The target is phosphoribosyl-ATP pyrophosphatase from Planctomycetota.

Here is its sequence: MPDQTARPLDALEATIRERAERPSEKSYTSRLLTGGVDAIGAKVIEEAGELVEAASEPGDAGRSHFVYEAGDLVYHTLVLLRARGVELAEVEAELAKRFGVSGITEKAKRRQAGSEQVEGEVR

And here is our starting nanobody, numbered straight along the chain: QLQLVESGGGLVQAGGSLRLSCTASGSILDMGWFRQGPGKEREFVAVISGRRGSTNYVDSVKGRFTISRDNAKNTLYLQMNSLKSEDTAVYYCAADESKGIDAKSYWGKGTRVTVSS

Co-folded model of the target and the binder:
Amino acid sequence: MPDQTARPLDALEATIRERAERPSEKSYTSRLLTGGVDAIGAKVIEEAGELVEAASEPGDAGRSHFVYEAGDLVYHTLVLLRARGVELAEVEAELAKRFGVSGITEKAKRRQAGSEQVEGEVR
Amino acid sequence: QLQLVESGGGLVQAGGSLRLSCTASGSILDMGWFRQGPGKEREFVAVISGRRGSTNYVDSVKGRFTISRDNAKNTLYLQMNSLKSEDTAVYYCAADESKGIDAKSYWGKGTRVTVSS
């Protein structure tokens, strides 16, 4: 059964879509979209770097900062998807294919019994 | 409210150089340049982001333009070399208050750059 509580990522995607449809000069999201893939891509790369740096920060403050930076990276990734006309659902569908294909990985059937593909899961 | 003031625009011959400045009224790390040519939409030129100052540029200016900032002076720069007539535009400084869906962006009033052949 699907959750009856709206997922934050779905709500965030919907808000980003709204900002794309009704742009404002004072909106950060609108300015990113005006800058296009080049401007948004720069932010994605920057946020990925900041997330990695935050991963080394100690204590509860470091954990909170890391979670904040992870949210920023996810947000900017969703903006990039919008700029390319890609829905979050399309990405989720791609990931779901991997679950079905990779039910098991590397159960080590290299040259066995007719070379059938072995399903596996990799973590 | 954050204020952004651009300066350094002017008339320059093709092949020449020009340096734009943008002074912010407060400390801010995420800044960039956009431009609007005659009859065109405003387009991205360059951005400098974060504590580490990661940069990116639109392909048409890579190798010719350099964005930089002086955090002590709250000032953003755009060094423009090997200017071409298609670089003629009003150049706008932009700054982002913070990150995320509710963050605000600020724009300067622009400075005009005219590149004559």
């Amino acid at each position: 059964m699907p959750d009856q509580t709206a997922r934050p990522l779905d709500a965030l995607e919907a808000t980003i879509r709204e900002r794309a449809e009704r742009p404002s000069e004072k909106s950060y999201t609108s300015r990113l979209l005006t800058g296009g893939v080049d401007a948004i891509g720069a932010k994605v790369i920057e946020e990925a770097g900041e997330l990695v740096e935050a991963a080394s920060e100690p204590g509860d403050a470091g954990r909170s900062h890391f979670v904040y930076e992870a949210g920023d990276l996810v947000y900017h990734t969703l903006v990039l998807l919008r700029a390319r006309g890609v829905e979050l659902a399309e990405v989720e569908a791609e990931l779901a294919k991997r679950f079905g294909v990779s039910g098991i990985t590397e159960k080590a059937k290299r040259r066995q019994a007719g070379s059938e593909q072995v399903e596996g899961e990799v973590r | 409210q954050l204020q952004l003031v651009e300066s350094g625009g002017g008339l320059v011959q093709a092949g020449g150089s020009l340096r734009l400045s943008c002074t912010a009224s407060g400390s801010i790390l995420d800044m960039g340049w956009f431009r609007q040519g005659p009859g065109k939409e405003r387009e991205f030129v360059a951005v400098i982001s974060g504590r580490r100052g990661s940069t990116n540029y639109v392909d048409s200016v890579k190798g010719r333009f350099t964005i930089s900032r002086d955090n002590a002076k709250n000032t953003l720069y755009l060094q423009m070399n090997s200017l071409k007539s298609e670089d003629t535009a009003v150049y706008y400084c932009a700054a982002d208050e913070s990150k995320g869906i509710d963050a605000k962006s600020y724009w300067g009033k622009g400075t005009r750059v005219t590149v004559s052949s």

Every structure and every change in binding we discuss is a computer prediction, not a laboratory measurement.

## Variant 1: S98Y+A103Q

Predicted binding after S98Y+A103Q is worse than that of the starting design. Both edits enlarge small side chains in CDR3, the binder's third binding loop. Neither design docks reliably, so we have no contacts to explain the drop.

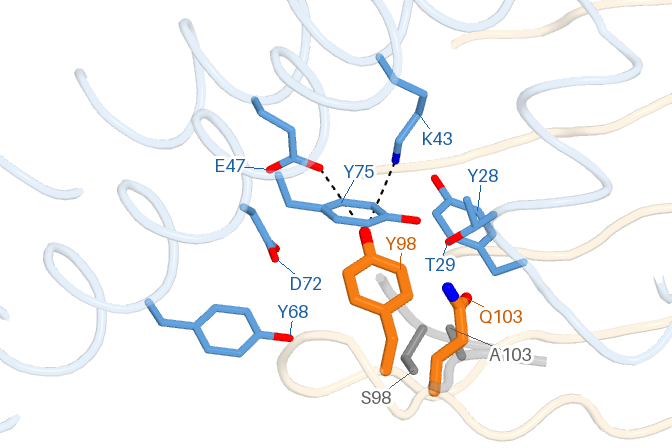
S98Y+A103Q, with old side chains in gray, new ones in orange, and target residues, including Tyr28, Thr29 and Tyr75, in blue. Only one of the repeated predictions is pictured each time, with dashes for its possible hydrogen bonds; the description keeps to bonds found in a majority of the models.

## Variant 2: S105G

With S105G, modelled binding stays put. This removes a small hydroxyl-bearing side chain near the end of CDR3. The binder's placement remains uncertain, and we keep the serine.

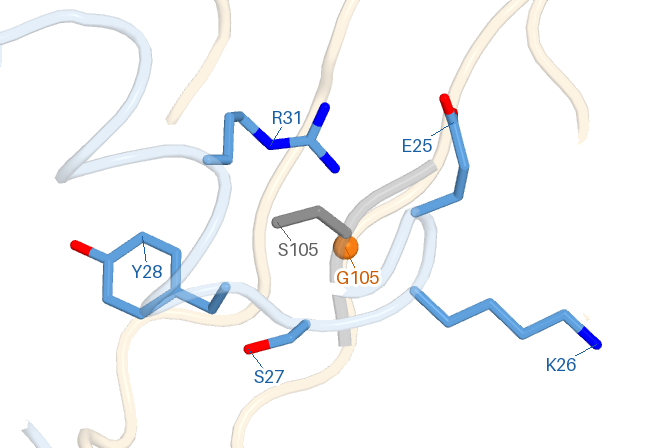
S105G, with target Lys26, Tyr28 and Arg31.

## Variant 3: R52Q

The bottom line on R52Q: predicted binding is about the same. The binder's CDR2 loop gives up a positive charge, and the glutamine finds no consistent partner on the target. Arginine stays.

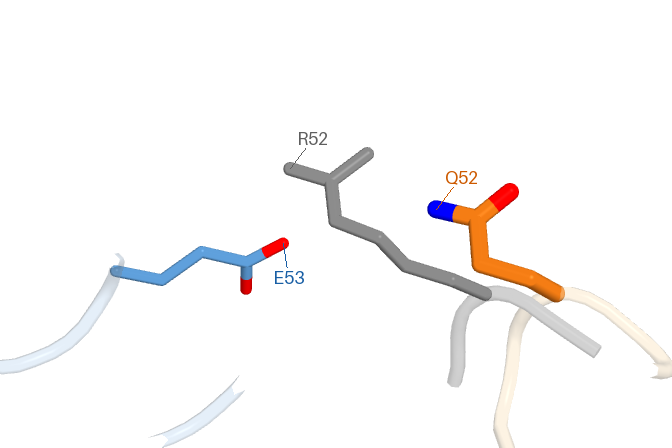
R52Q, with target Glu53.

## Variant 4: G100L

Against the start, still the best design so far, G100L is predicted to give a poorer binder. Leucine adds bulk and limits backbone freedom in mid-CDR3. Either could matter, but without a dependable complex we cannot tell.

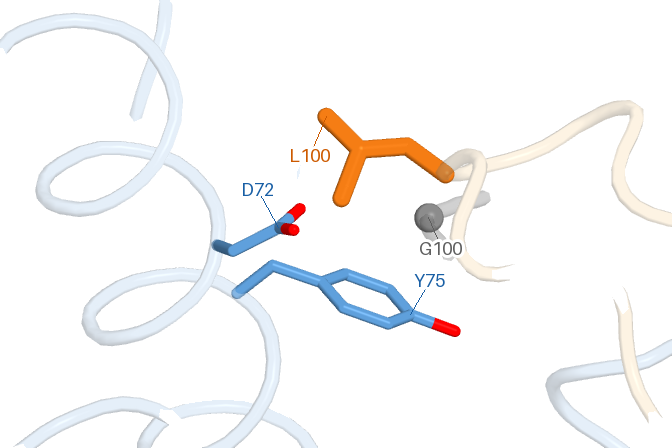
G100L, with target Asp72 and Tyr75.

## Variant 5: I101E+D102Y

Computed binding after I101E+D102Y is weaker than that of the start. In CDR3, a hydrophobic side chain becomes acidic while its acidic neighbour becomes aromatic. The docking is unresolved, and we cannot blame either edit alone.

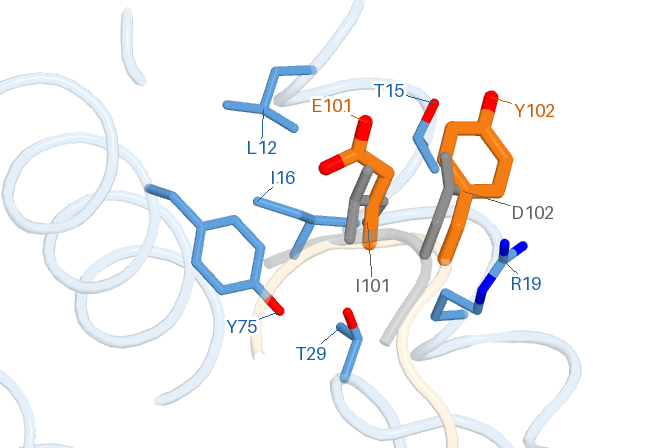
I101E+D102Y, with target Leu12, Thr15, Ile16, Arg19 and Tyr75.

## Variant 6: D96H

What happens with D96H is that predicted binding goes down. A small acid early in CDR3 becomes a larger, mostly neutral ring. The lost charge may matter, though we have no trustworthy contacts to check.

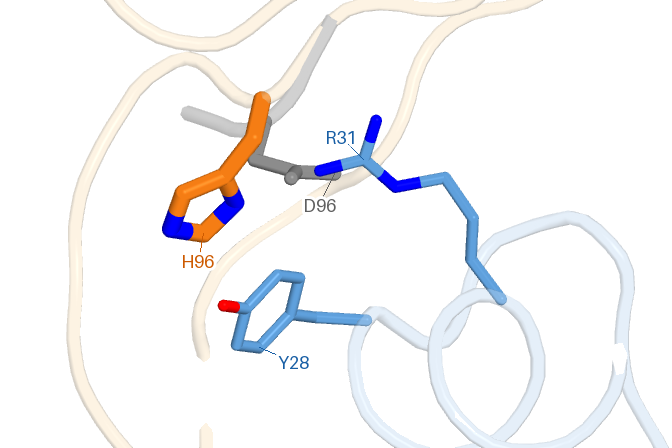
D96H, with target Tyr28 and Arg31.

## Variant 7: D102N

The verdict on D102N: improved predicted binding, and we carry it forward. The binder now takes up a well-defined position on the target. Asparagine keeps aspartate's shape in CDR3 but drops its charge, and it only grazes target Arg19. That contact hardly explains the gain, since we would normally expect an acid to suit an arginine.

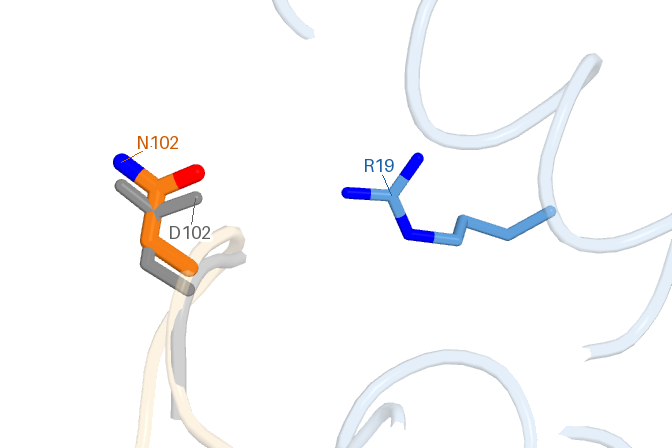
D102N, with target Arg19.

## Variant 8: S49K

Against the best design so far, S49K is predicted to weaken binding. Binder Ser49, in CDR2, hydrogen-bonds to target Glu46; with lysine, the binder no longer docks reliably. Lysine might seem a natural partner for glutamate, but it is probably too long for this spot.

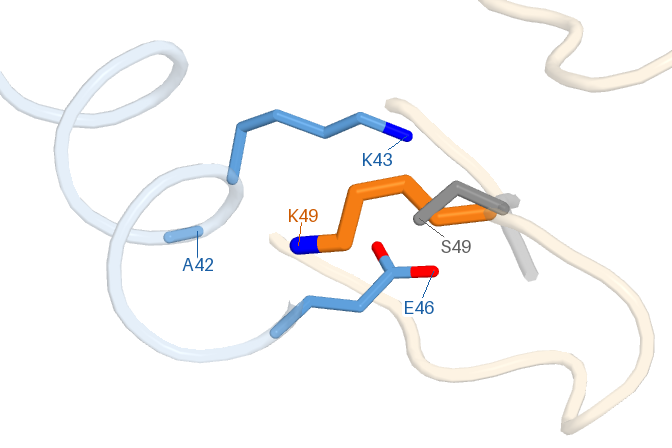
S49K, with target Ala42, Lys43 and Glu46.

## Variant 9: G100V

Modelled binding after G100V is worse than that of the best design so far. Binder Gly100 brushes target Tyr28, Thr29 and Tyr75, and valine leaves the docking uncertain. Leucine also loses here, which suggests that the loop needs glycine's small size or flexibility.

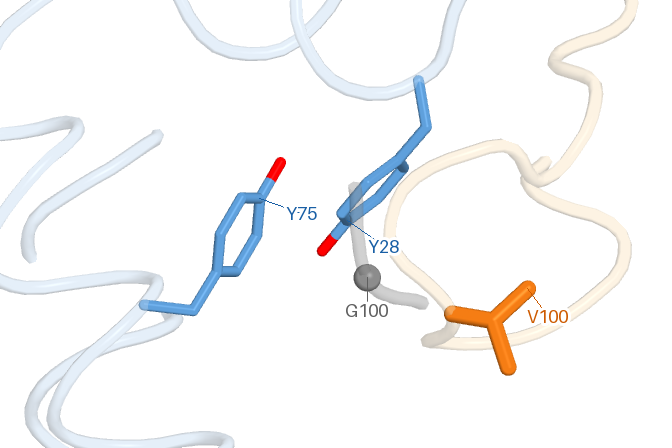
G100V, with target Tyr28 and Tyr75.

## Variant 10: A103G

With A103G, predicted binding goes up, and the edit joins D102N. Binder Ala103 rests against target Tyr28, and their backbones share a hydrogen bond. Glycine gives up the packing but keeps the bond.

Elsewhere, binder Phe44 gains contact with target Asp38, while binder Phe34 stops packing against target Arg31, as does binder Lys99 against target Glu47 and Asp72. Perhaps a more flexible loop lets the binder settle more comfortably.

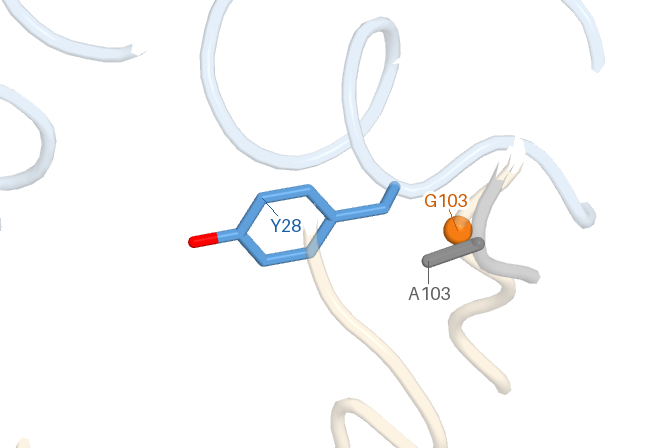
A103G, with target Tyr28.

## Variant 11: I101V

The bottom line on I101V: computed binding is essentially unaffected. Binder Ile101 nestles against the target's helical residues Leu12, Thr15, Ile16 and Tyr75, and its backbone hydrogen-bonds to target Arg19. Valine, one carbon smaller, loses Ile16 and that bond. The remaining packing apparently suffices, but we keep isoleucine.

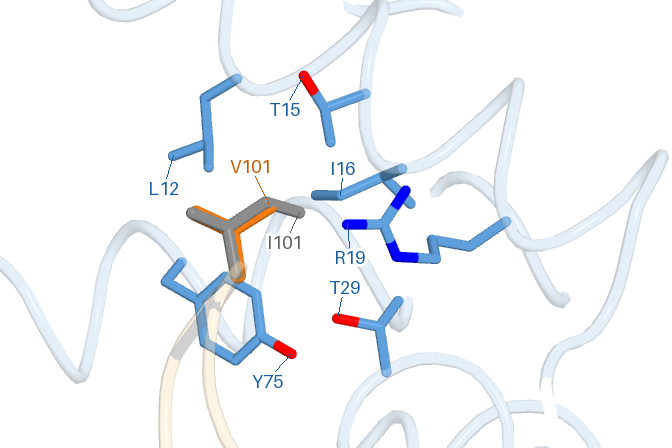
I101V, with target Leu12, Thr15, Ile16, Arg19 and Tyr75.

## Variant 12: S105I

Against the best design so far, S105I is predicted to give a far poorer binder. Binder Ser105 lies against target Arg31 and makes a backbone-to-backbone hydrogen bond with Lys26, in a target loop. With isoleucine, no reliable complex emerges. A branched side chain plausibly holds those backbones apart.

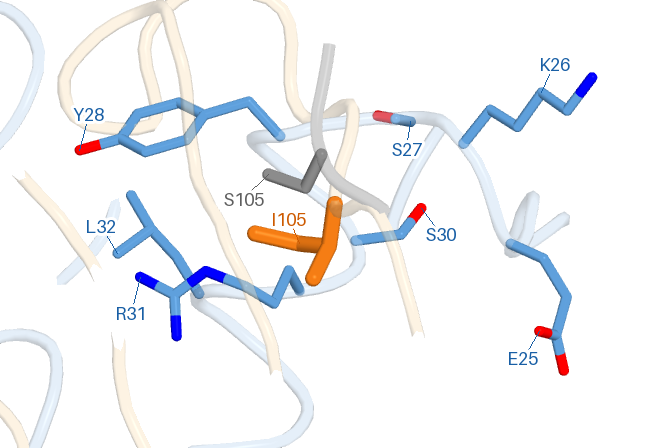
S105I laid onto the earlier design's pose, with target Lys26, Tyr28 and Arg31.

## Variant 13: D96E+S105D

Predicted binding after D96E+S105D is far below that of the best design so far. Binder Asp96 packs against target Tyr28 and Arg31 and forms a salt bridge with that arginine, which binder Ser105 also touches. After the edits, the binder has no clear placement. Glutamate may overreach, or aspartate may disturb the backbone bond to target Lys26; we cannot separate the two.

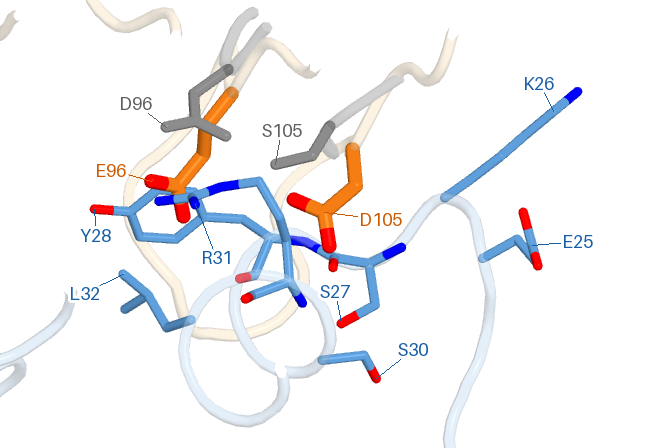
D96E+S105D laid onto the earlier design's pose, with target Lys26, Tyr28 and Arg31.

## Variant 14: S105F

What happens with S105F is that modelled binding falls sharply. Serine's contacts with target Lys26 and Arg31 again give way to uncertain docking. Isoleucine and phenylalanine both cost a great deal, whereas glycine makes little difference in the starting design, so limited room is the likely reason.

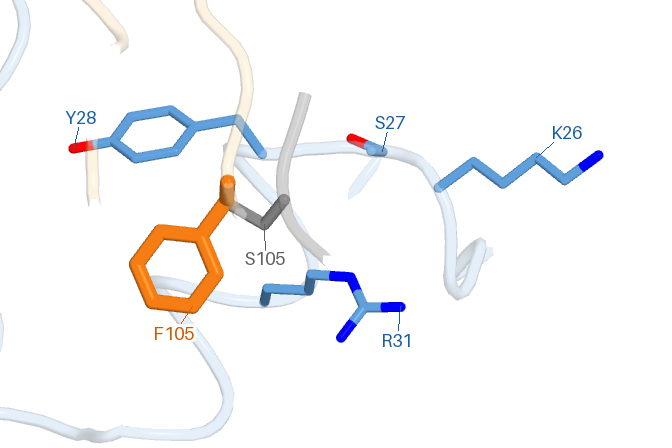
S105F, with target Lys26, Ser27, Tyr28 and Arg31.

## Variant 15: N56Y+E97K

The verdict on N56Y+E97K: better predicted binding, and both edits go forward. Binder Asn56, just past the CDR2 loop, touches target Ala42 and hydrogen-bonds to the backbone of target Asp38. Tyrosine trades that bond for broader packing along the helix, against Ala42 and Ile45. Binder position 97, in CDR3, reverses its charge but has no steady partner either way.

Meanwhile, binder Phe34 regains target Arg31, binder Arg51 meets target Glu50, and binder Arg52 hydrogen-bonds to the backbone of target Gly49. Binder Ile101 loses target Ile16. Either edit, or both, could account for the gain.

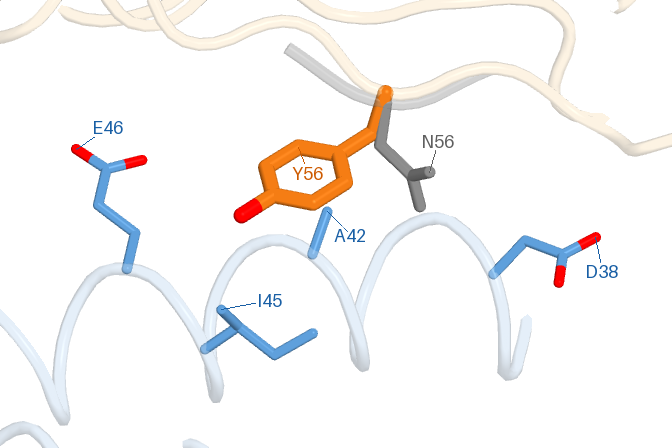
N56Y, with target Asp38, Ala42, Ile45 and Glu46.

## Variant 16: S98L

Against the best design so far, S98L is predicted to leave a much weaker binder. Serine and leucine alike only skim target Tyr28, but more distant contacts disappear: binder Phe34 with target Arg31, binder Arg52 with target Gly49, and binder Trp107 with target Thr34. Bulk here may reshape CDR3, which would also fit the earlier loss with S98Y+A103Q.

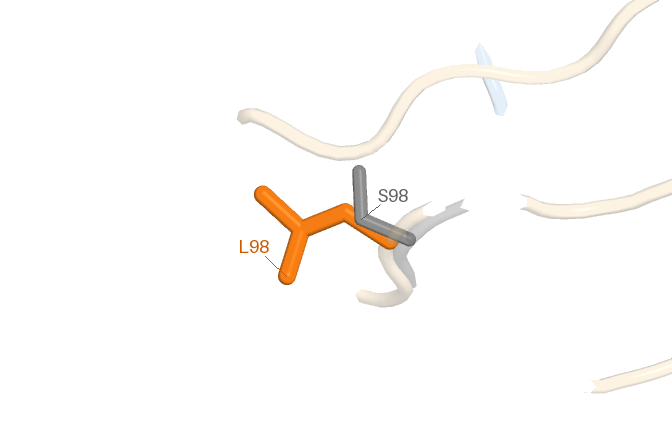
S98L, with no target residue close enough to be drawn.

## Variant 17: I28T+Y56N

Computed binding after I28T+Y56N is better than that of the best design so far, and we keep both edits. Binder position 28, in CDR1, becomes more polar and has no lasting target contact before or after. Restoring binder Asn56 keeps target Ala42 but releases Ile45, and binder Arg52 loses its bond to target Gly49. These contacts do not explain the gain, and neither edit is tested alone, but the tyrosine is evidently dispensable.

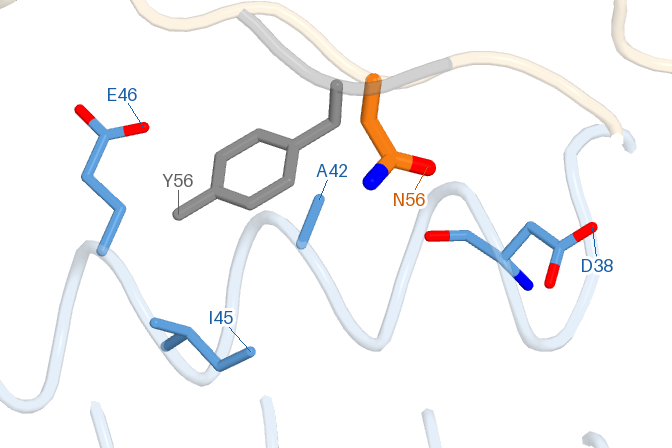
Y56N, with target Asp38, Ala42, Ile45 and Glu46.

## What the predictions favor

Our best design overall carries I28T+E97K+D102N+A103G and is predicted to bind far better than the start, with a confidently modelled interface.

Here is its sequence: QLQLVESGGGLVQAGGSLRLSCTASGSTLDMGWFRQGPGKEREFVAVISGRRGSTNYVDSVKGRFTISRDNAKNTLYLQMNSLKSEDTAVYYCAADKSKGINGKSYWGKGTRVTVSS

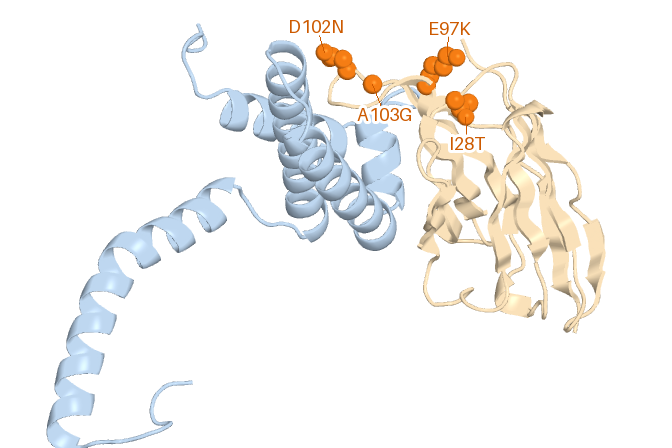
The whole final complex, with the target in pale blue, the binder in pale orange, and side chains that differ from the start as orange spheres.

So what does this target want? The predictions favor a closely fitting CDR3. Binder Gly103 and Ser105 bond backbone to backbone with target Tyr28 and Lys26, respectively. A branched hydrophobic residue at binder 101, isoleucine or valine, covers target Leu12, Thr15 and Tyr75.

They also favor matched charges: binder Asp96 with target Arg31, binder Lys99 with target Glu47, Glu50 and Asp72, and binder Arg51 with target Glu50 and Glu53. Binder Arg52 reaches Glu53 too, although glutamine is tolerated there in the start. Around these, binder Ser49 offers a short hydrogen-bonding side chain to target Glu46, and the binder's aromatic Phe34, Phe44 and Trp107 lie along the target from Arg31 to Ala39. For those aromatics, Arg51 and Lys99, we have only modelled contacts, since no variant changes them.

Finally, the predictions favor asparagine over aspartate at binder 102, and glycine at 100 and 103. They argue against lysine at 49, histidine at 96 and, most strongly, bulky side chains at 98 and 105.